# Mutating a minibinder against a DUF3144 domain protein

Target, a DUF3144 domain-containing protein from Actinomycetota: MPDGFLAKTQAEVALDLVTNYLQFAGEAESTRYRDAGAYLDLYAKAYRLILEIADMDKEKPQTGFKP

Starting design, a 94-residue minibinder: SEMKRNFKNFLKSQIQILELALSKAKSPKVRKKVRERYDQYARILNALENGDDDSEELKEFLKQFKSPEDMPKKFLEFFDFLEEVVKEDKKEKN

Predicted starting complex, target first:
Amino acid sequence: MPDGFLAKTQAEVALDLVTNYLQFAGEAESTRYRDAGAYLDLYAKAYRLILEIADMDKEKPQTGFKP
Amino acid sequence: SEMKRNFKNFLKSQIQILELALSKAKSPKVRKKVRERYDQYARILNALENGDDDSEELKEFLKQFKSPEDMPKKFLEFFDFLEEVVKEDKKEKN
């Protein structure tokens, strides 16, 4: 393995949320997401949301507008 | 047990996201909503880590997950909460 463990990225946070949810939720819920498309859609939703949260403090206008 | 460990891991993942949201939100109203959810989840995690399985707050919290039908609703509710946080914080900046 070329790299040691590093600080979590937003992608890893999203993966952890989905993975931990499915492990907690049990067989019935995990079976629903055996379909790769369904799983990837769930992950993509989590990832986009975490990115939006991470960028909440960076949405200030670059023009310096200050009403 | 394994169920308890899985629940702790799920809760930690949610708390990590709430910490991020609290660090980024600017609106006092939004920060209050995020802090309240974070504090609730942190108390639940603390009860689990201290082995206080008889905590009334933990028992109440776990009722949300008592059937397979409730699991998707509660997971989606967490996403809905986060979406509302992002949306409300954007509005409050105007």

The site was a mostly helical, largely hydrophobic surface. Binder helix 1 ran from the target's F24, past its N20, L17 and V13, to its I53, A54 and D57. Binder helix 4 lay alongside, covering target Y21, L42, L49 and M56.

Every structure and every change in binding described here was computed, and none was measured in a laboratory. Each mutant was compared with the template, meaning the best design up to that point. Mutated positions always belong to the binder.

## Helix 1 and the aromatic residues of helix 4

The first mutant was L20I/P72K. L20, in helix 1, had packed on target I53 and A54, and P72, in helix 4, on target E29. With both mutations in place, the target was predicted to be engaged about as well as by the template, which was kept. I20 held the same partners and added target V13, a reasonable fit for a leucine isomer. K72 left target E29 and sat near the like-charged target R32, while binder M71 lost its backbone hydrogen bond to target Y21. Small gains and losses may have cancelled.

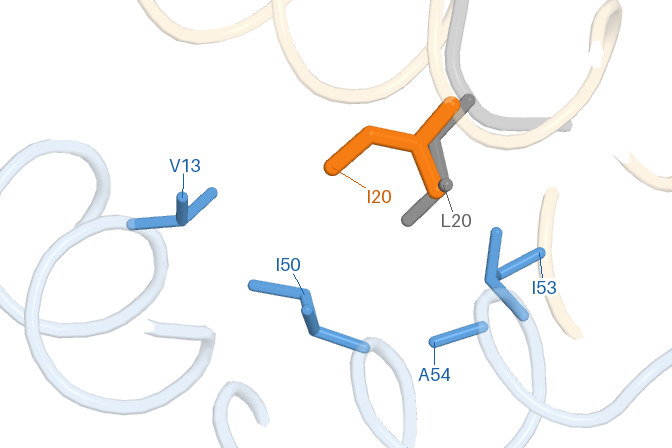
L20I beside target V13, I50, I53 and A54, with the old side chain gray, the new one orange and target residues blue. Throughout, dashed lines are the polar contacts of just the one model drawn; the description keeps to bonds found in a majority of the models.

In A21W/K90L, the helix 1 alanine had only grazed target I53 and M56, and the helix 4 lysine had no lasting partner. The pair greatly weakened predicted binding. The complex could not be modelled reliably, so new contacts were unknown, though tryptophan may have been too bulky for an alanine's space.

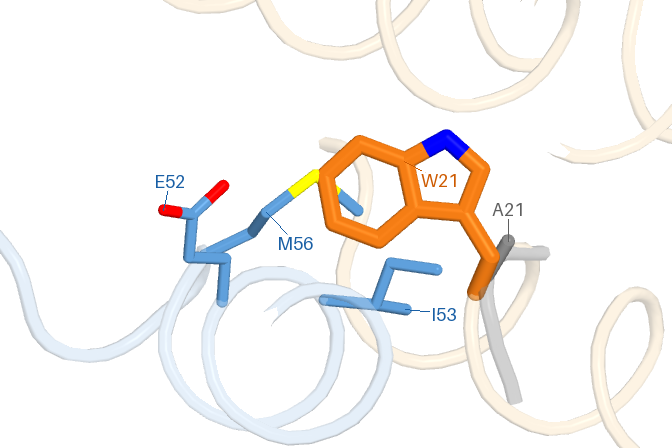
A21W overlaid on the template's pose, near target E52, I53 and M56.

F75R/F79Y changed two helix 4 rings. F75 had rested on target L17, Y21 and L42, and F79 on target L17, L42, K45, A46 and L49. Taken together, the mutations appeared to strongly disfavor modelled binding. R75 formed a salt bridge with target E29 and a hydrogen bond with target Y33 but abandoned both leucines, while Y79 lost only target A46. The new polar bonds probably could not repay the lost hydrophobic burial.

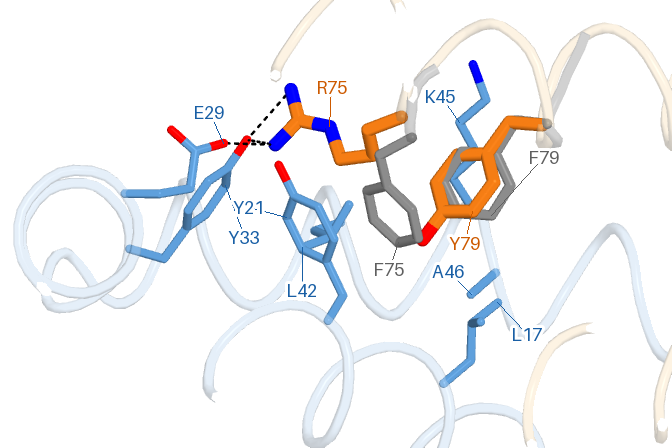
F75R and F79Y among target L17, Y21, E29, Y33, L42, K45 and A46.

Next came F10W/M71Q. F10, in helix 1, had touched target L17, N20, Y21 and F24. M71, in helix 4, had packed on target F24 and A25 besides its backbone bond to target Y21. The predicted affinity stayed about where it was, and the template was unchanged. Q71 kept only target F24. W10 lost target L17, but binder F78 picked it up, which may have compensated.

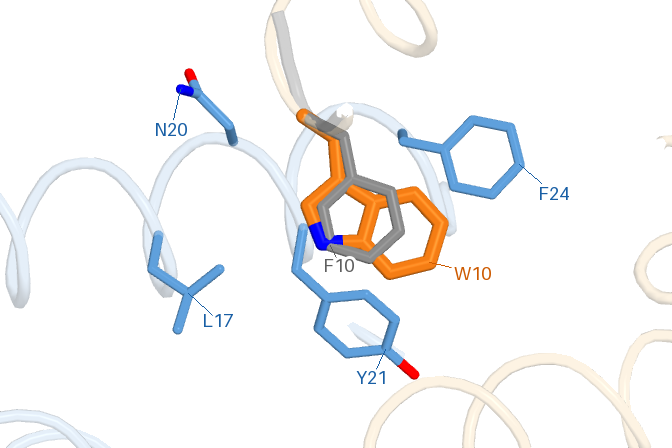
F10W with target L17, N20, Y21 and F24.

Consider A25L/F79L, which replaced a loop alanine that skimmed target M56 and the ring that spanned target L17 to L49. Binding was computed to be much worse. L25 packed on target M56 as binder V85 lost hold of it, and L79 retained target K45, A46 and L49 but missed L17 and L42. A new salt bridge from binder K90 to target E52 did not rescue the mutant, and the two mutations' effects could not be separated.

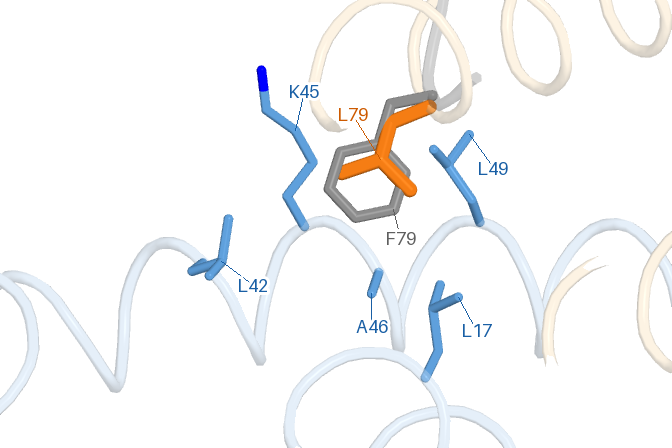
F79L with target L17, L42, K45, A46 and L49.

F65L/F75H altered a loop residue lying on target F24 and the ring over target L17, Y21 and L42. This variant showed sharply reduced predicted binding. L65 had no stable contact, and binder N6 let go of target Q23. H75 hydrogen-bonded to the backbone of target Y21 but, like arginine earlier, left both leucines, again suggesting that a polar side chain suited this spot poorly.

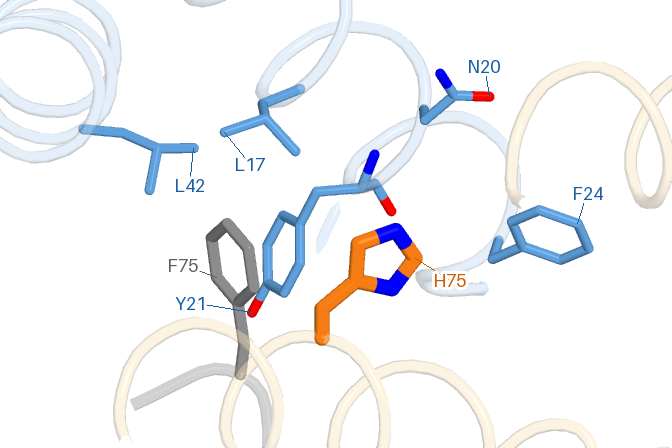
F75H with target L17, N20, Y21, F24 and L42.

## Around the target's F24 and N20, and out to D57

F7L/M71A trimmed two residues that met target F24, one in helix 1 and the other the methionine that also touched target Y21 and A25. With these in place, the target was predicted to be engaged better than by the template, and this mutant became the new template. L7 still packed on target F24, while A71 kept only target A25. Contacts alone did not explain the gain, although either smaller side chain might have eased crowding.

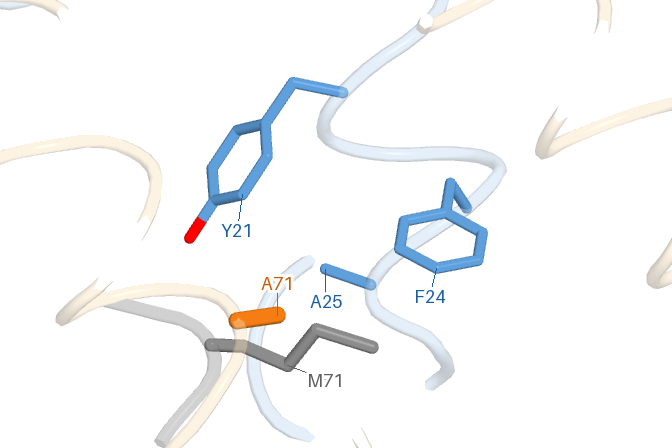
M71A beside target Y21, F24 and A25.

In S13L/P72Y, the helix 1 serine had packed on target L17 and hydrogen-bonded to target N20, and the proline had leaned on target E29. The mutations severely weakened predicted binding, and no dependable pose emerged. Leucine cannot make the serine's side-chain hydrogen bond, and both replacements added bulk, so either could have been responsible.

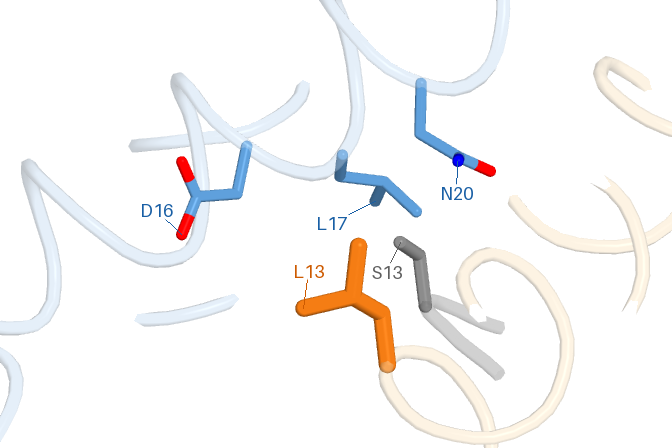
S13L near target D16, L17 and N20.

K24H/F65Q changed a helix 1 lysine that lay on target A54 and M56 and salt-bridged to target D57, along with the loop ring on target F24. Together they appeared to disfavor modelled binding. H24 hydrogen-bonded to target D57 and the backbone of target A54, and Q65 stayed on target F24. A mostly neutral histidine was probably a poorer partner for aspartate, and glutamine a poorer cover for a ring.

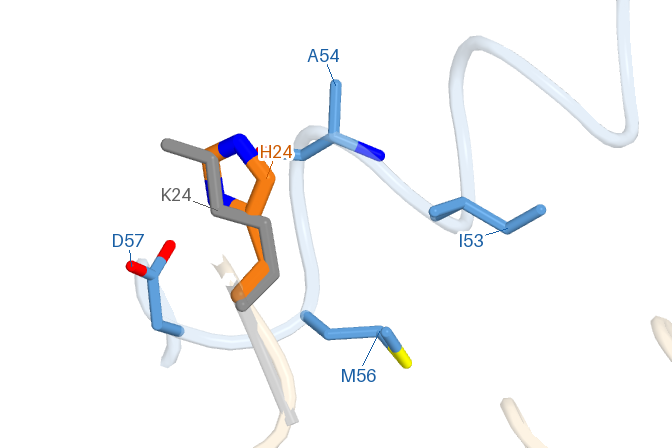
K24H with target I53, A54, M56 and D57.

F10V/A71W shrank the residue touching target L17, N20, Y21 and F24 and enlarged the one on target A25. The predicted affinity fell steeply. V10 reached only target N20 and F24, while W71 added target F24. Valine was likely too short for this hollow, though the tryptophan may also have crowded its neighbors.

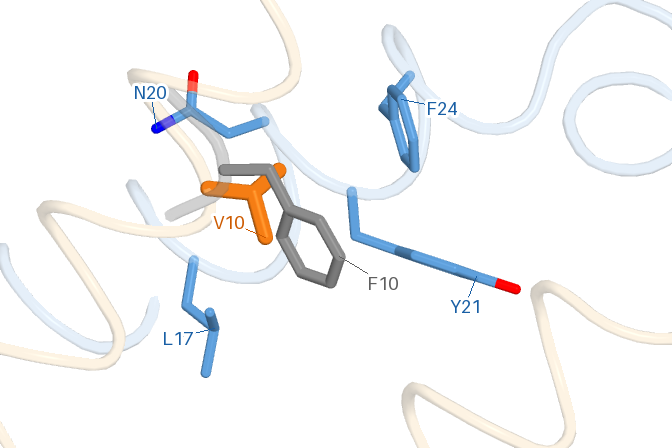
F10V with target L17, N20, Y21 and F24.

F10M/K93H paired the same ring with a lysine near the binder's C-terminus that had hydrogen-bonded to the backbone of target K58. This combination tended to worsen predicted binding. M10 kept three partners but lost target L17, and H93 made no persistent contact. A flexible chain may have filled the hollow less well than a ring, and the lost hydrogen bond may have mattered too.

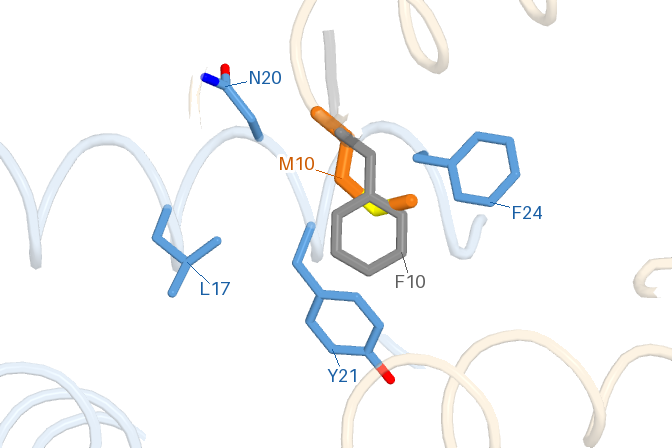
F10M with target L17, N20, Y21 and F24.

Q14Y/A25R enlarged two marginal residues, one in helix 1 brushing target L17 and one in the loop brushing target M56. The variant showed reduced binding in the prediction. Y14 packed on target L17 and R25 made a backbone hydrogen bond to target D57. However, binder K24 lost its salt bridge to that aspartate and binder A71 lost target A25, so the additions perhaps displaced better contacts.

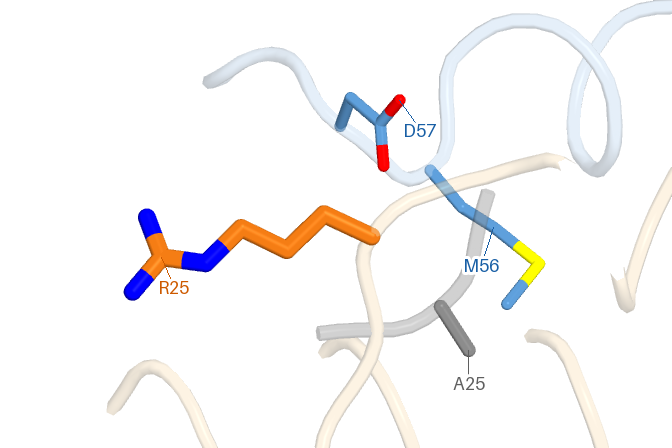
A25R beside target M56 and D57.

## The target's L17 and Y21 and the surfaces beside them

L7V/F10Y changed the leucine on target F24 and the ring between target L17, N20, Y21 and F24. With this pair, the target was predicted to be engaged worse than by the template. Both residues kept all their partners, so the contacts offered no explanation. Valine's low helix propensity or a partly buried tyrosine hydroxyl could have been the cost.

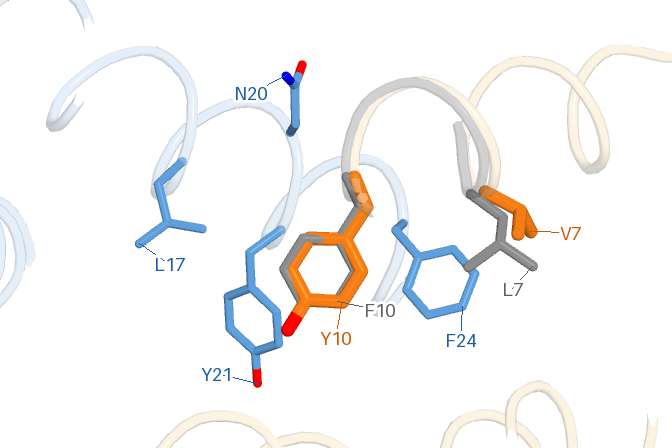
L7V and F10Y with target L17, N20, Y21 and F24.

F10Y/S13A combined that ring mutation with removal of the serine hydroxyl bonded to target N20. It weakened predicted binding substantially. Y10 now touched only target L17 and Y21, and A13 packed on target D16 and L17 without a hydrogen bond. Binder N6 and N9 also lost their bonds to target Q23 and N20. Since Y10 had kept its contacts in the previous mutant, S13 may have helped hold helix 1 in position.

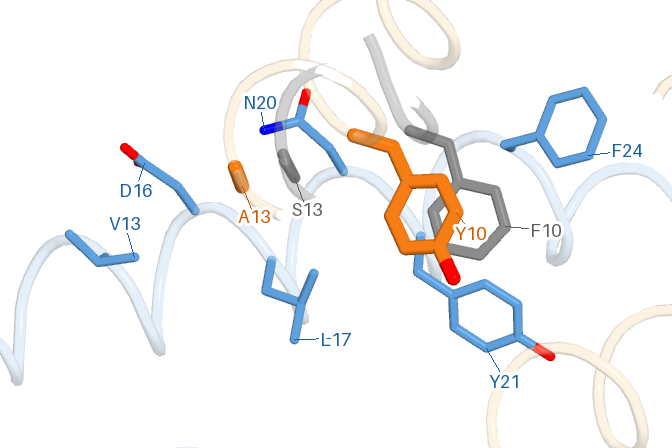
F10Y and S13A with target V13, D16, L17, N20, Y21 and F24.

In Q14M/F79L, the glutamine had hardly reached target L17, while the ring had covered target L17, L42, K45, A46 and L49. As a pair, the mutations appeared to disfavor computed binding. M14 remained marginal, L79 again missed target L17 and L42, and binder A71 lost target A25. Binder D80 gained a salt bridge to target K45, but that apparently did not make up the difference.

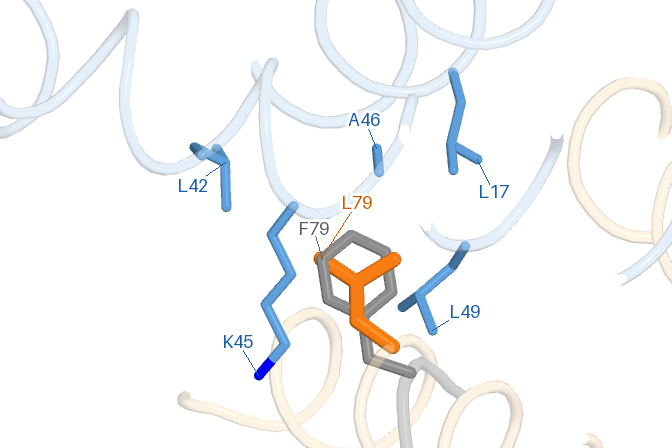
F79L in the Q14M background, with target L17, L42, K45, A46 and L49.

F10L/A71M replaced the ring on target L17, N20, Y21 and F24 and restored methionine at the position touching target A25. The predicted affinity fell. L10 lost target L17, as valine and methionine had, and M71 regained target F24. Poorer filling at position 10, renewed bulk at 71, or both could have accounted for it.

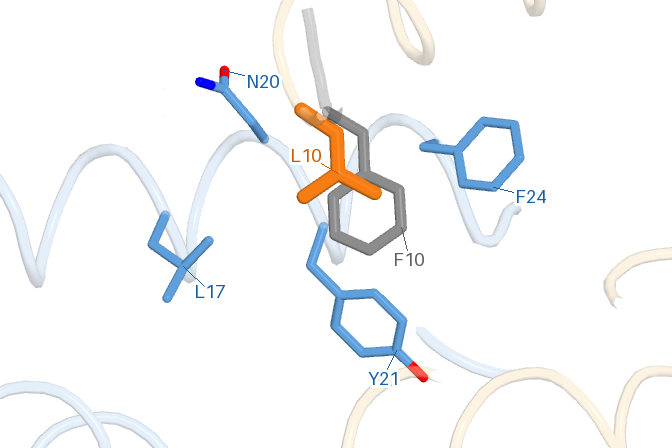
F10L with target L17, N20, Y21 and F24.

F65N/P72V exchanged the loop ring on target F24 and the proline on target E29. It tended to worsen modelled binding. Both new residues kept those partners, leaving no obvious cause among the contacts. Asparagine offers less nonpolar surface, and proline may have helped shape the start of helix 4.

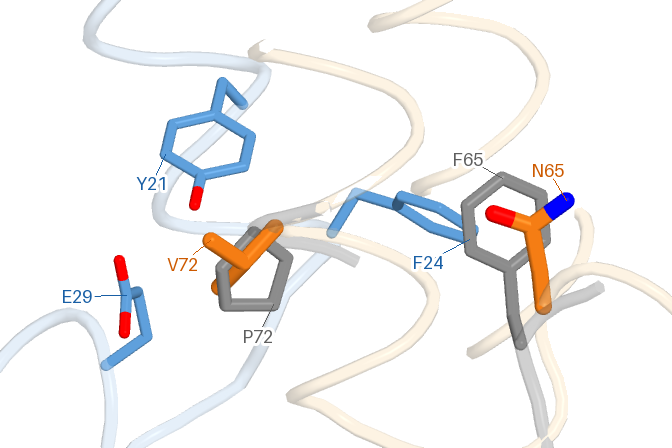
F65N and P72V with target Y21, F24 and E29.

F10I/L20M altered two parts of helix 1, the ring over target L17, N20, Y21 and F24 and the leucine on target I53 and A54. The variant showed greatly reduced predicted binding, and its placement on the target was uncertain. Branched isoleucine may have fitted as poorly as valine, but a contribution from M20 could not be excluded.

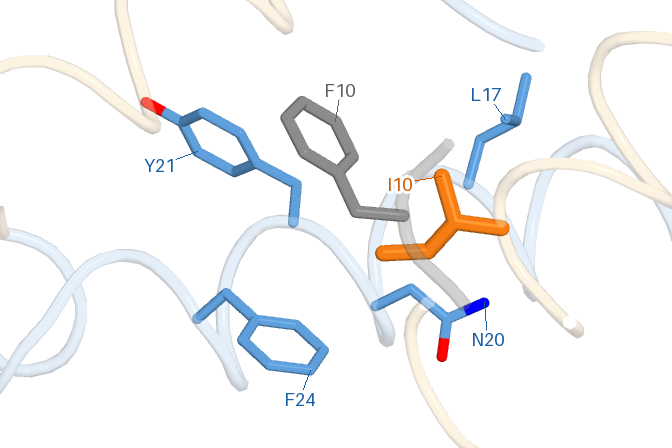
F10I near target L17, N20, Y21 and F24.

F79L/E83R changed two helix 4 residues that both packed on target L49, the ring also reaching target L17, L42, K45 and A46. With these in place, the target was predicted to be engaged better than by the template, and both were carried forward. L79 kept only target L49, which R83 just grazed. Elsewhere, binder S13 gained a hydrogen bond to the backbone of target D16, and binder A71 met target F24. F79L had appeared in two poorer mutants, so its outcome seemed to depend on its partner. Replacing glutamate with arginine near the target's acidic E52 might have helped, but no salt bridge was seen and E83R was never tested alone.

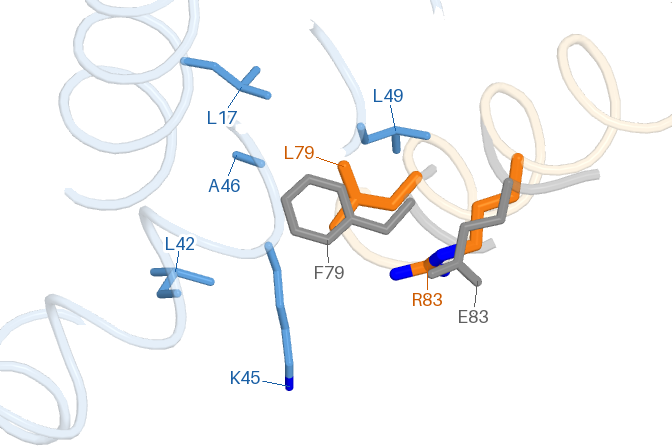
F79L and E83R with target L17, L42, K45, A46 and L49.

## The interface as a whole

The best design carried F7L/M71A/F79L/E83R. It was predicted to bind far better than the starting design, with a confidently modelled interface.

Its sequence: SEMKRNLKNFLKSQIQILELALSKAKSPKVRKKVRERYDQYARILNALENGDDDSEELKEFLKQFKSPEDAPKKFLEFLDFLREVVKEDKKEKN

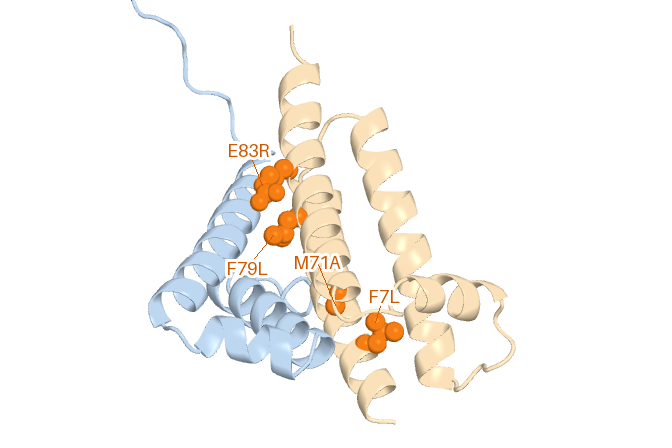
The final complex, with the target pale blue, the binder pale orange and side chains that differ from the start as orange spheres.

Because mutations came in pairs, preferences at single positions remained inferences. The predictions favored aromatic cover of target L17 and Y21 by binder F10 and F75. At position 10, only tryptophan was part of a mutant that matched its template, and mutants with tyrosine or aliphatic residues fell behind. At 75, polar replacements gave up hydrophobic packing.

They also favored a small hydrogen-bonding serine at binder position 13 facing target N20, lysine at 24 facing target D57, and phenylalanine at 65 on target F24. Leucine at 7 with alanine at 71 was preferred, as was leucine at 79 when paired with arginine at 83. Binder I17, L20, L82, V85 and V86 supplied aliphatic packing along the target's V13 and L49 to M56, though of these only L20 was varied.

The predictions argued against adding bulk at marginal binder positions such as 21 and 25, and against trading buried hydrophobic surface for polar bonds. More contacts were no guarantee of progress, since both favored pairs reduced the contacts made by the mutated residues themselves.